Student: The target is a bacterial protein of the PD-(D/E)XK nuclease superfamily: MVAASGVKVQSEVLTSRGRIDLVVMTAHTTWIMEFKCGQSAEAGLRQIYEKGYADRYRGLGKKLMLMGIGFDSGKRCVSGWRMEATNDGNGHK

The starting design is an 85-residue minibinder: QEAEDFEFGPDTDPEEFFEFVMEILAEHPDFFAAFEEEEEEDDDEDEAKRKFRRYLSNILSKLFAKLEEGPVTYQDILDIIAEVQ

Folding the sequences together gives this model.
């Protein structure tokens, strides 16, 4: 009995408007992640909204979490992250 | 950090697990440095982003697979991060 949790990790998910950097799907939650090099984690979140990456994952009965992750290319480290839930009734437009 | 006795089990909220992993990665930038000397000649934002995304994807895949086997501890996370580099 394998894969009972239903966890799935996909990278570089192609859409008609761009490529999602990382999608993690668990039994309860779908995470959509966008990485920004040399920019803020908020810029990553903004791109997820602007490209409509969440649209294809809505209505699946799971919590939908959006995450922007900042990466400092000079130091080669995570510089920050920001998370937002979009299926709690208060989506960004 | 020997005092981190957190365990993440089958009923752990993945959001809490993910947040914890991000904090570790922010504290251990040396794990990414191994790629710098090999691909630095044209390491602009796109190349750095691609390497970081690939690295993080590998770490998360192994961590979530480990979580399916049983509890994941702080040391397990460190071991996987070291393995991926």
């Amino acid at each position: 009995m394998v894969a009972a949790s239903g966890v799935k990790v996909q990278s570089e998910v192609l859409t008609s408007r761009g490529r999602i950097d990382l999608v993690v799907m668990t039994a309860h939650t779908t995470w959509i992640m966008e990485f920004k090099c040399g920019q803020s984690a908020e810029a990553g979140l903004r791109q997820i909204y602007e490209k409509g990456y969440a649209d294809r994952y809505r209505g699946l009965g799971k919590k939908l979490m959006l995450m922007g992750i900042g990466f400092d290319s000079g130091k080669r480290c995570v510089s920050g992250w920001r998370m937002e839930a979009t299926n709690d009734g208060n989506g960004h437009k | 950090q020997e005092a981190e006795d957190f365990e993440f089990g089958p009923d752990t909220d993945p959001e809490e697990f993910f947040e914890f992993v991000m904090e570790i990665l922010a504290e251990h930038p040396d794990f990414f440095a191994a790629f710098e000397e090999e691909e630095e000649e044209d390491d602009d934002e796109d190349e750095a982003k691609r390497k970081f995304r690939r690295y993080l994807s590998n770490i998360l895949s192994k961590l979530f697979a480990k979580l399916e086997e049983g509890p994941v501890t702080y040391q397990d996370i460190l071991d996987i991060i070291a393995e991926v580099q």

How does it sit?

Tutor: Three helices meet the target's strands. On the binder's first helix, Phe18 and Met22 cover a patch formed by the target's Trp31, Met33, Met67 and Trp81. The second helix reaches target Arg76 and Cys77, while the third lays Phe52 and Leu56 against target Phe35. All structures and binding effects here are computed estimates that experiments would have to confirm.

Student: Binder Arg53, in the third helix, forms a salt bridge with target Glu12 and touches Asp21 and Phe35. Will the target be bound less tightly after Arg53Asp?

Tutor: No, about equally tightly, by prediction. Aspartate keeps Phe35 but loses the bridge and sits near the like-charged Asp21. Small gains elsewhere may compensate. The starting design remains the current lead.

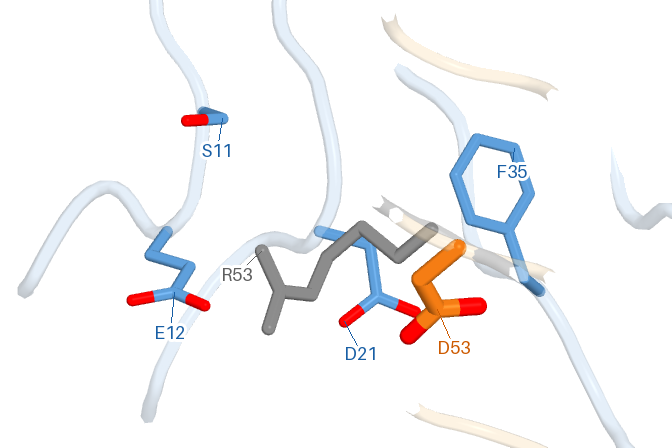
Arg53Asp near target Glu12, Asp21 and Phe35, with the old side chain gray, the new one orange and target residues blue. Only one of the repeated predictions is pictured each time, with dashes for its possible hydrogen bonds; the text follows the consensus of the predictions, so the two can differ.

Student: Binder Phe32, in the second helix, rests against target Arg76 and Cys77, and Ser57 grazes target Val9 and Leu22. Is the Phe32Met, Ser57Ile mutant expected to keep, gain or lose binding?

Tutor: Likely to keep it, so neither is adopted. Methionine retains only Cys77, while the larger isoleucine settles against Val9 and Leu22. The loss and gain may cancel.

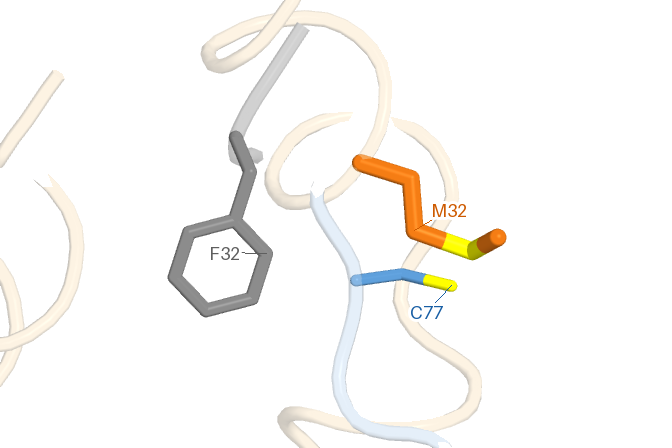
Phe32Met beside target Cys77, with the old binder laid onto the new pose.

Student: Binder Phe18 covers target Trp31, Met33 and Met67, and Leu25 brushes target Val78. Is predicted binding lower or higher after Phe18Gln with Leu25Tyr?

Tutor: Much lower, and the mutant cannot be placed reliably on the target. A polar amide may suit that hydrophobic patch poorly, or tyrosine may crowd the first helix; their effects cannot be separated.

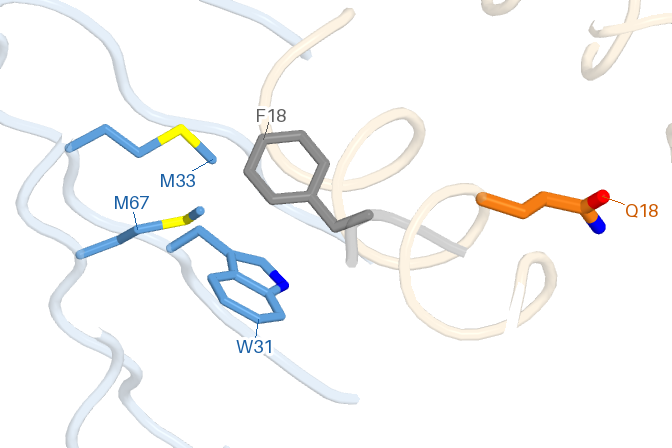
Phe18Gln near target Trp31, Met33 and Met67, with the mutant laid onto the earlier design's pose.

Student: Binder Met22 lies against target Met67 and Trp81. Does Met22Glu give better predicted affinity than the current lead has?

Tutor: No, poorer affinity. Glutamate touches Val78 and Trp81 but loses Met67. A carboxylate probably pays for shedding water among these nonpolar side chains.

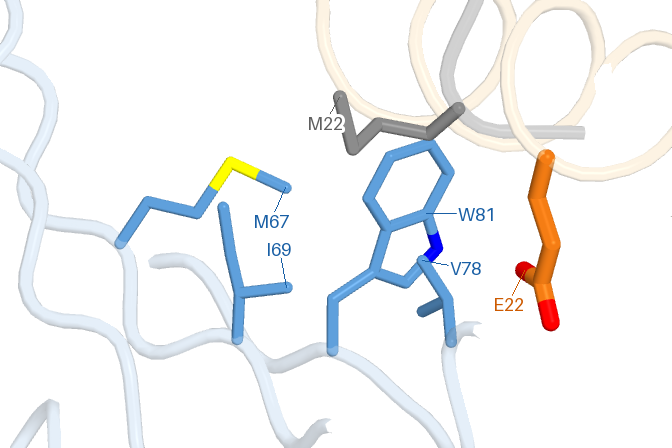
Met22Glu among target Met67, Val78 and Trp81.

Student: Binder Pro29, in the second helix, only skims target Lys75, Arg76 and Cys77. What does Pro29Tyr do to the modelled strength of the complex?

Tutor: Nothing notable. Tyrosine merely skims Arg76 and Cys77 too, so the position seems too peripheral for a ring to help.

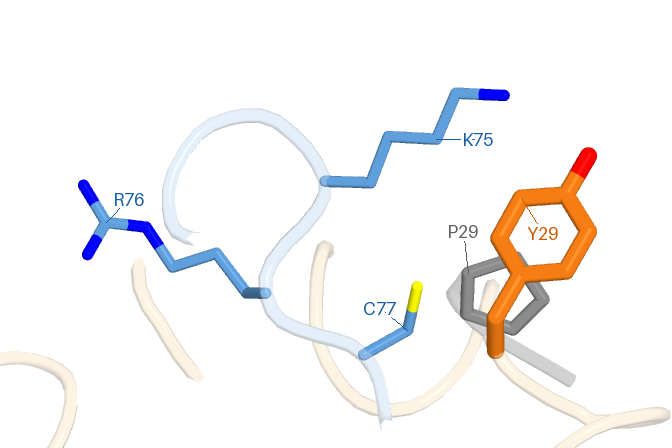
Pro29Tyr near target Lys75, Arg76 and Cys77.

Student: Binder Phe18 sits on target Trp31, Met33 and Met67, and Leu56 on target Phe35. Would Phe18Tyr with Leu56Ile tighten or loosen the predicted grip?

Tutor: Neither, likely. Tyrosine keeps those partners and adds Met83, and isoleucine still meets Phe35. Both largely preserve the nonpolar surface, which may explain the tolerance.

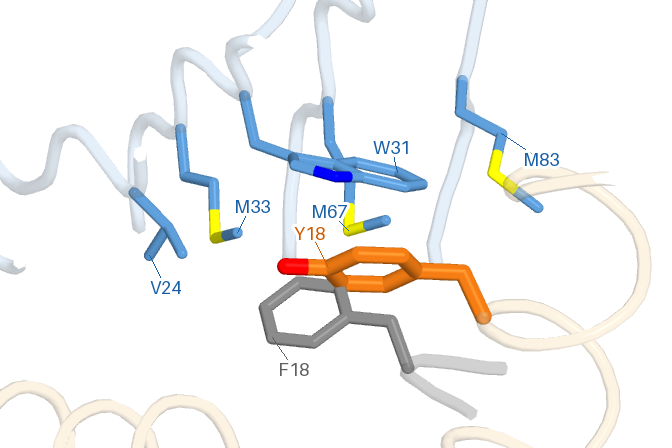
Phe18Tyr among target Trp31, Met33, Met67 and Met83.

Student: Binder Lys49, in the third helix, forms salt bridges with target Asp21 and Glu34, touches Phe35 and lies near the like-charged Lys36. Will the target be held less tightly after Lys49Leu?

Tutor: No, the predicted hold is about equal. Leucine contacts Phe35 and Phe71. Nonpolar contact and relief from Lys36 plausibly offset the lost bridges.

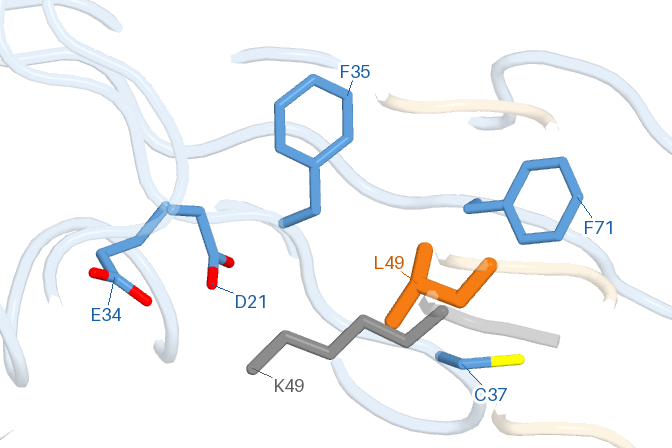
Lys49Leu near target Asp21, Glu34, Phe35 and Phe71.

Student: Binder Glu15, in the first helix, touches target Trp31 and Met65 and pairs with Lys63, while Leu25 lightly meets target Val78. Should Glu15Arg with Leu25Asn keep, gain or lose binding?

Tutor: It is predicted to lose a great deal, with no trustworthy pose. Arginine could repel Lys63, or asparagine could unsettle the helix. Both severe losses so far replace Leu25, which casts suspicion there without proving anything.

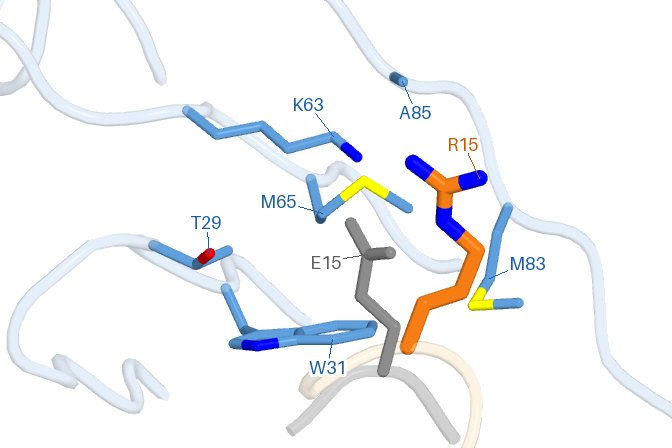
Glu15Arg near target Trp31, Lys63 and Met65.

Student: Binder Leu56 leans on target Phe35. Is computed binding lower or higher after Leu56Arg alone?

Tutor: Far lower, and no dependable arrangement emerges. Since isoleucine was tolerated, the likely problem is forcing a long, charged side chain into a nonpolar contact.

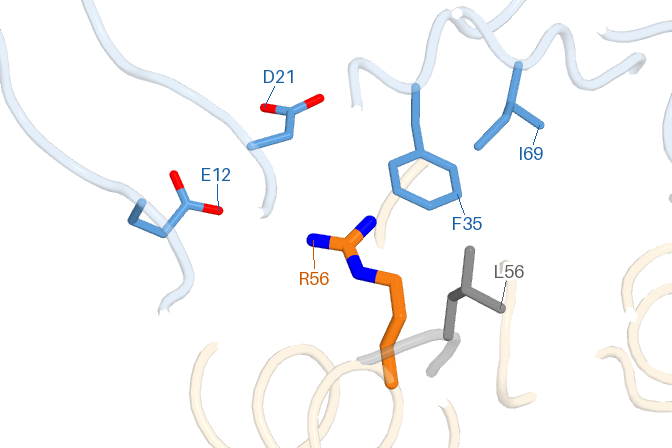
Leu56Arg near target Phe35 and Ile69.

Student: Back to binder Lys49, which bridges to target Asp21 and Glu34 beside Phe35. Does Lys49Tyr improve predicted affinity over the current lead?

Tutor: No, it is about equal. Tyrosine hydrogen-bonds to Asp21 and the backbone of Phe35, and contacts Phe35 and Cys37. This looks like an even trade for the salt bridges.

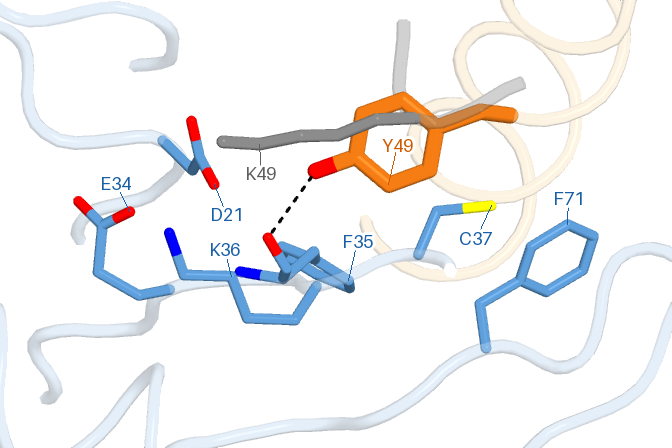
Lys49Tyr near target Asp21, Phe35 and Cys37.

Student: Binder Glu15 pairs with target Lys63 beside Trp31 and Met65, and Lys49 with target Asp21 and Glu34. What does Glu15Lys with Lys49Leu do to the complex's predicted strength?

Tutor: Little, so the current lead stands. The new lysine touches Met65 and Met83, and leucine touches Phe35. Those salt bridges seem dispensable, and positive charge at position 15 is unlikely by itself to explain the earlier collapse.

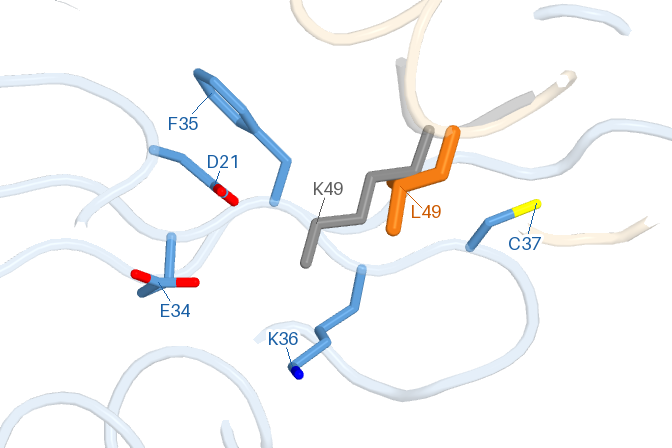
Lys49Leu near target Asp21, Glu34 and Phe35.

Student: Binder Glu19 hydrogen-bonds to target Trp81, and Met22 contacts target Met67 and Trp81. Would Glu19Gln with Met22Arg tighten or loosen the grip?

Tutor: Neither, the predictions suggest. Glutamine hardly reaches Trp81, but arginine lies against it and hydrogen-bonds to the backbone of target Ser79. Unlike glutamate, arginine may be long enough to offer nonpolar contact while its charged tip finds a partner.

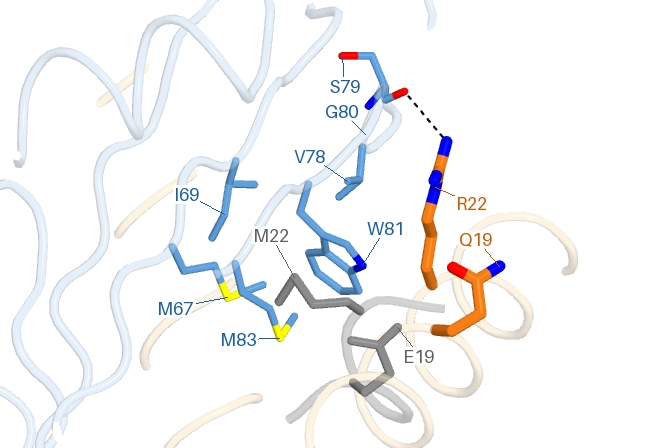
Met22Arg and Glu19Gln near target Met67, Ser79 and Trp81.

Student: Binder Phe18 covers target Trp31, Met33 and Met67, and Phe32 meets target Arg76 and Cys77. Will the target be bound less tightly after Phe18Pro with Phe32Met?

Tutor: Yes, less tightly in the model. Proline keeps Trp31 and Met33 but loses Met67, while methionine touches Phe71, Arg76 and Cys77. Proline is the likelier cause, being short and disruptive to helices, though neither substitution appears alone.

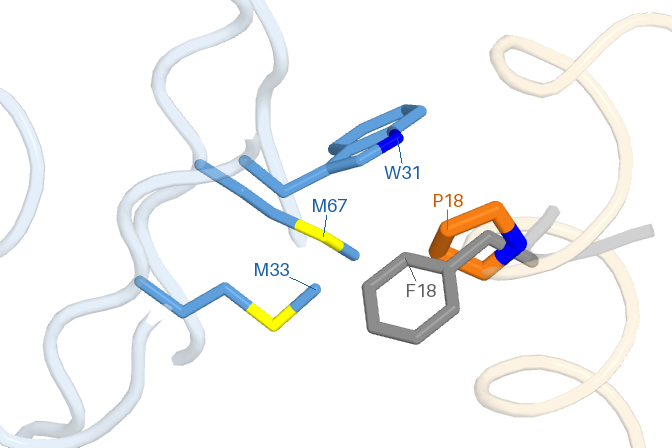
Phe18Pro near target Trp31, Met33 and Met67.

Student: With binder Phe18 on that same patch, is Phe18Met expected to keep, gain or lose binding?

Tutor: Likely to gain, and it becomes the current lead. Methionine keeps Trp31 and Met67 and exchanges Met33 for Met83. Nearby, binder Asp13 gains a salt bridge with target Lys63, and Pro14 reaches target Thr29. Tyrosine also reached Met83 without benefit, so a flexible hydrophobic chain may be what lets the helix settle better.

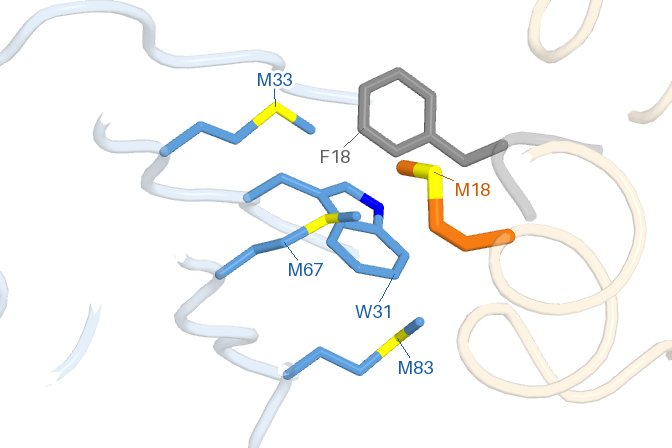
Phe18Met among target Trp31, Met33, Met67 and Met83.

Student: In this new lead, binder Phe32 touches target Arg76 and Val78, and Phe52 touches target Phe35, Phe71 and Val78. Is predicted binding lower or higher after Phe32Val with Phe52Tyr?

Tutor: Essentially the same, so neither is kept. Valine meets Arg76 and Cys77, while tyrosine retains only Phe71. The contacts do not explain why that loss costs so little.

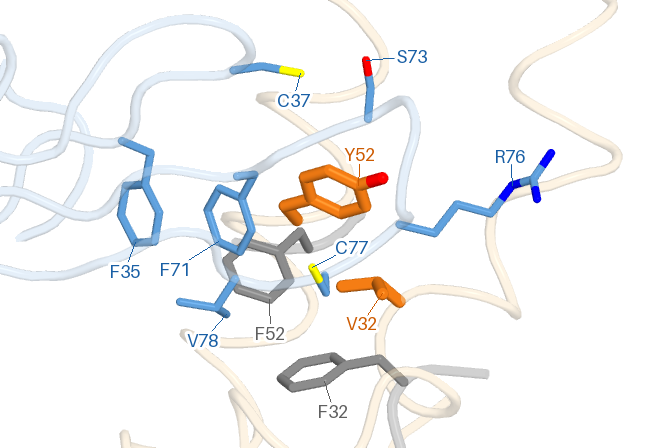
Phe52Tyr and Phe32Val near target Phe35, Phe71, Arg76 and Cys77.

Student: Binder Glu45, in the third helix, touches target Cys37 and hydrogen-bonds to Ser73. Does Glu45Asn give better predicted affinity than the current lead has?

Tutor: No, about equal affinity. The shorter asparagine makes no lasting contact with the target, suggesting that these interactions contribute little.

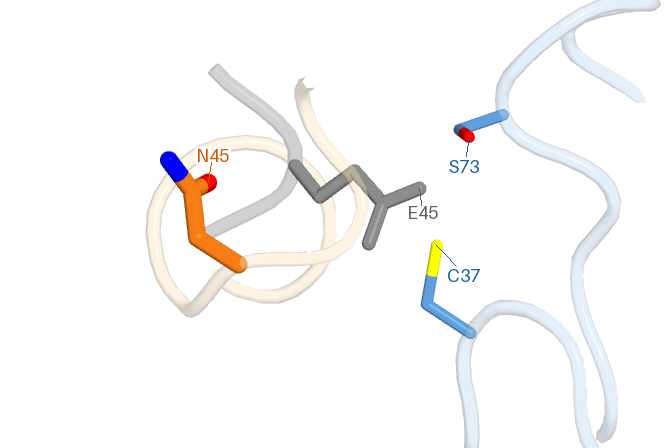
Glu45Asn near target Cys37 and Ser73.

Student: Binder Glu15 now rests against target Met65 and Met83, while Asp30, in the second helix, has no regular target partner. What does Glu15Ala with Asp30Glu do to the strength of the complex?

Tutor: It is predicted to strengthen it, and both carry forward into the current lead. Alanine only grazes Trp31, Met65 and Met83, Glu30 stays clear of the target, and binder Phe32 gains target Phe71. Removing charge beside a hydrophobic patch may help, and both new residues favor helices, but neither can be credited alone.

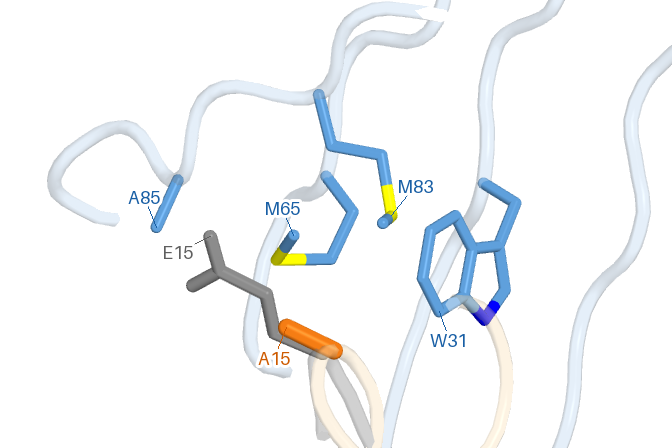
Glu15Ala near target Trp31, Met65 and Met83.

Student: Binder Lys49 now lies against target Phe35 and Cys37. Would Lys49Phe tighten or loosen the predicted grip?

Tutor: Loosen it. Phenylalanine keeps both and adds Lys36 and Phe71, and other third-helix contacts grow. However, binder Phe32 loses target Phe71 and Arg76, and binder Arg53 loses contact with target Glu12. The ring may shift its neighbors without offering tyrosine's hydrogen bonds, though tyrosine and leucine were tolerated in an earlier lead, so the comparison is imperfect.

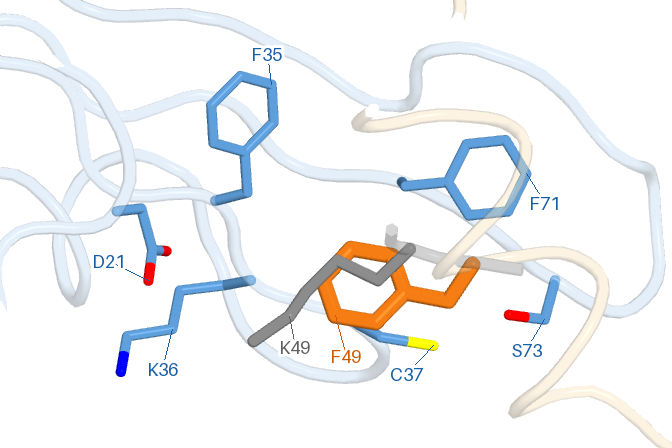
Lys49Phe near target Phe35, Lys36, Cys37 and Phe71.

Student: Which design comes out best overall?

Tutor: The one carrying Phe18Met, Glu15Ala and Asp30Glu. It has a confidently modelled interface and is predicted to bind far better than the start: QEAEDFEFGPDTDPAEFMEFVMEILAEHPEFFAAFEEEEEEDDDEDEAKRKFRRYLSNILSKLFAKLEEGPVTYQDILDIIAEVQ

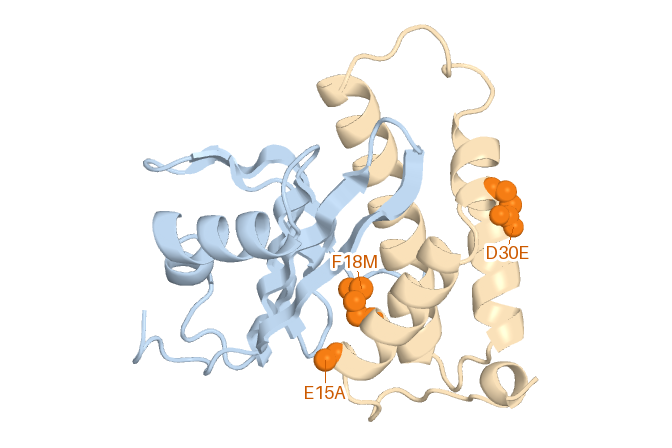
The final complex, with the target pale blue, the binder pale orange and side chains that differ from the start as orange spheres.

Student: So what does this target want from a binder?

Tutor: The predictions favor hydrophobic cover for two patches. Over target Trp31, Met67, Trp81 and Met83, they favor flexible methionine at binder position 18 and a long side chain such as methionine at 22. Around target Phe35 and Phe71, the best design keeps aromatic Phe52 and aliphatic Leu56. Alanine at 15 with glutamate at 30 is favored as a pair.

Binder Asp13, Glu36 and Arg53 form salt bridges in the final model, but the bridges that were removed along the way seemed to matter little. The predictions argue against glutamate at 22, arginine at 56 and phenylalanine at 49. Less certainly, because they came in pairs, they also discourage glutamine or proline at 18 and replacing Leu25.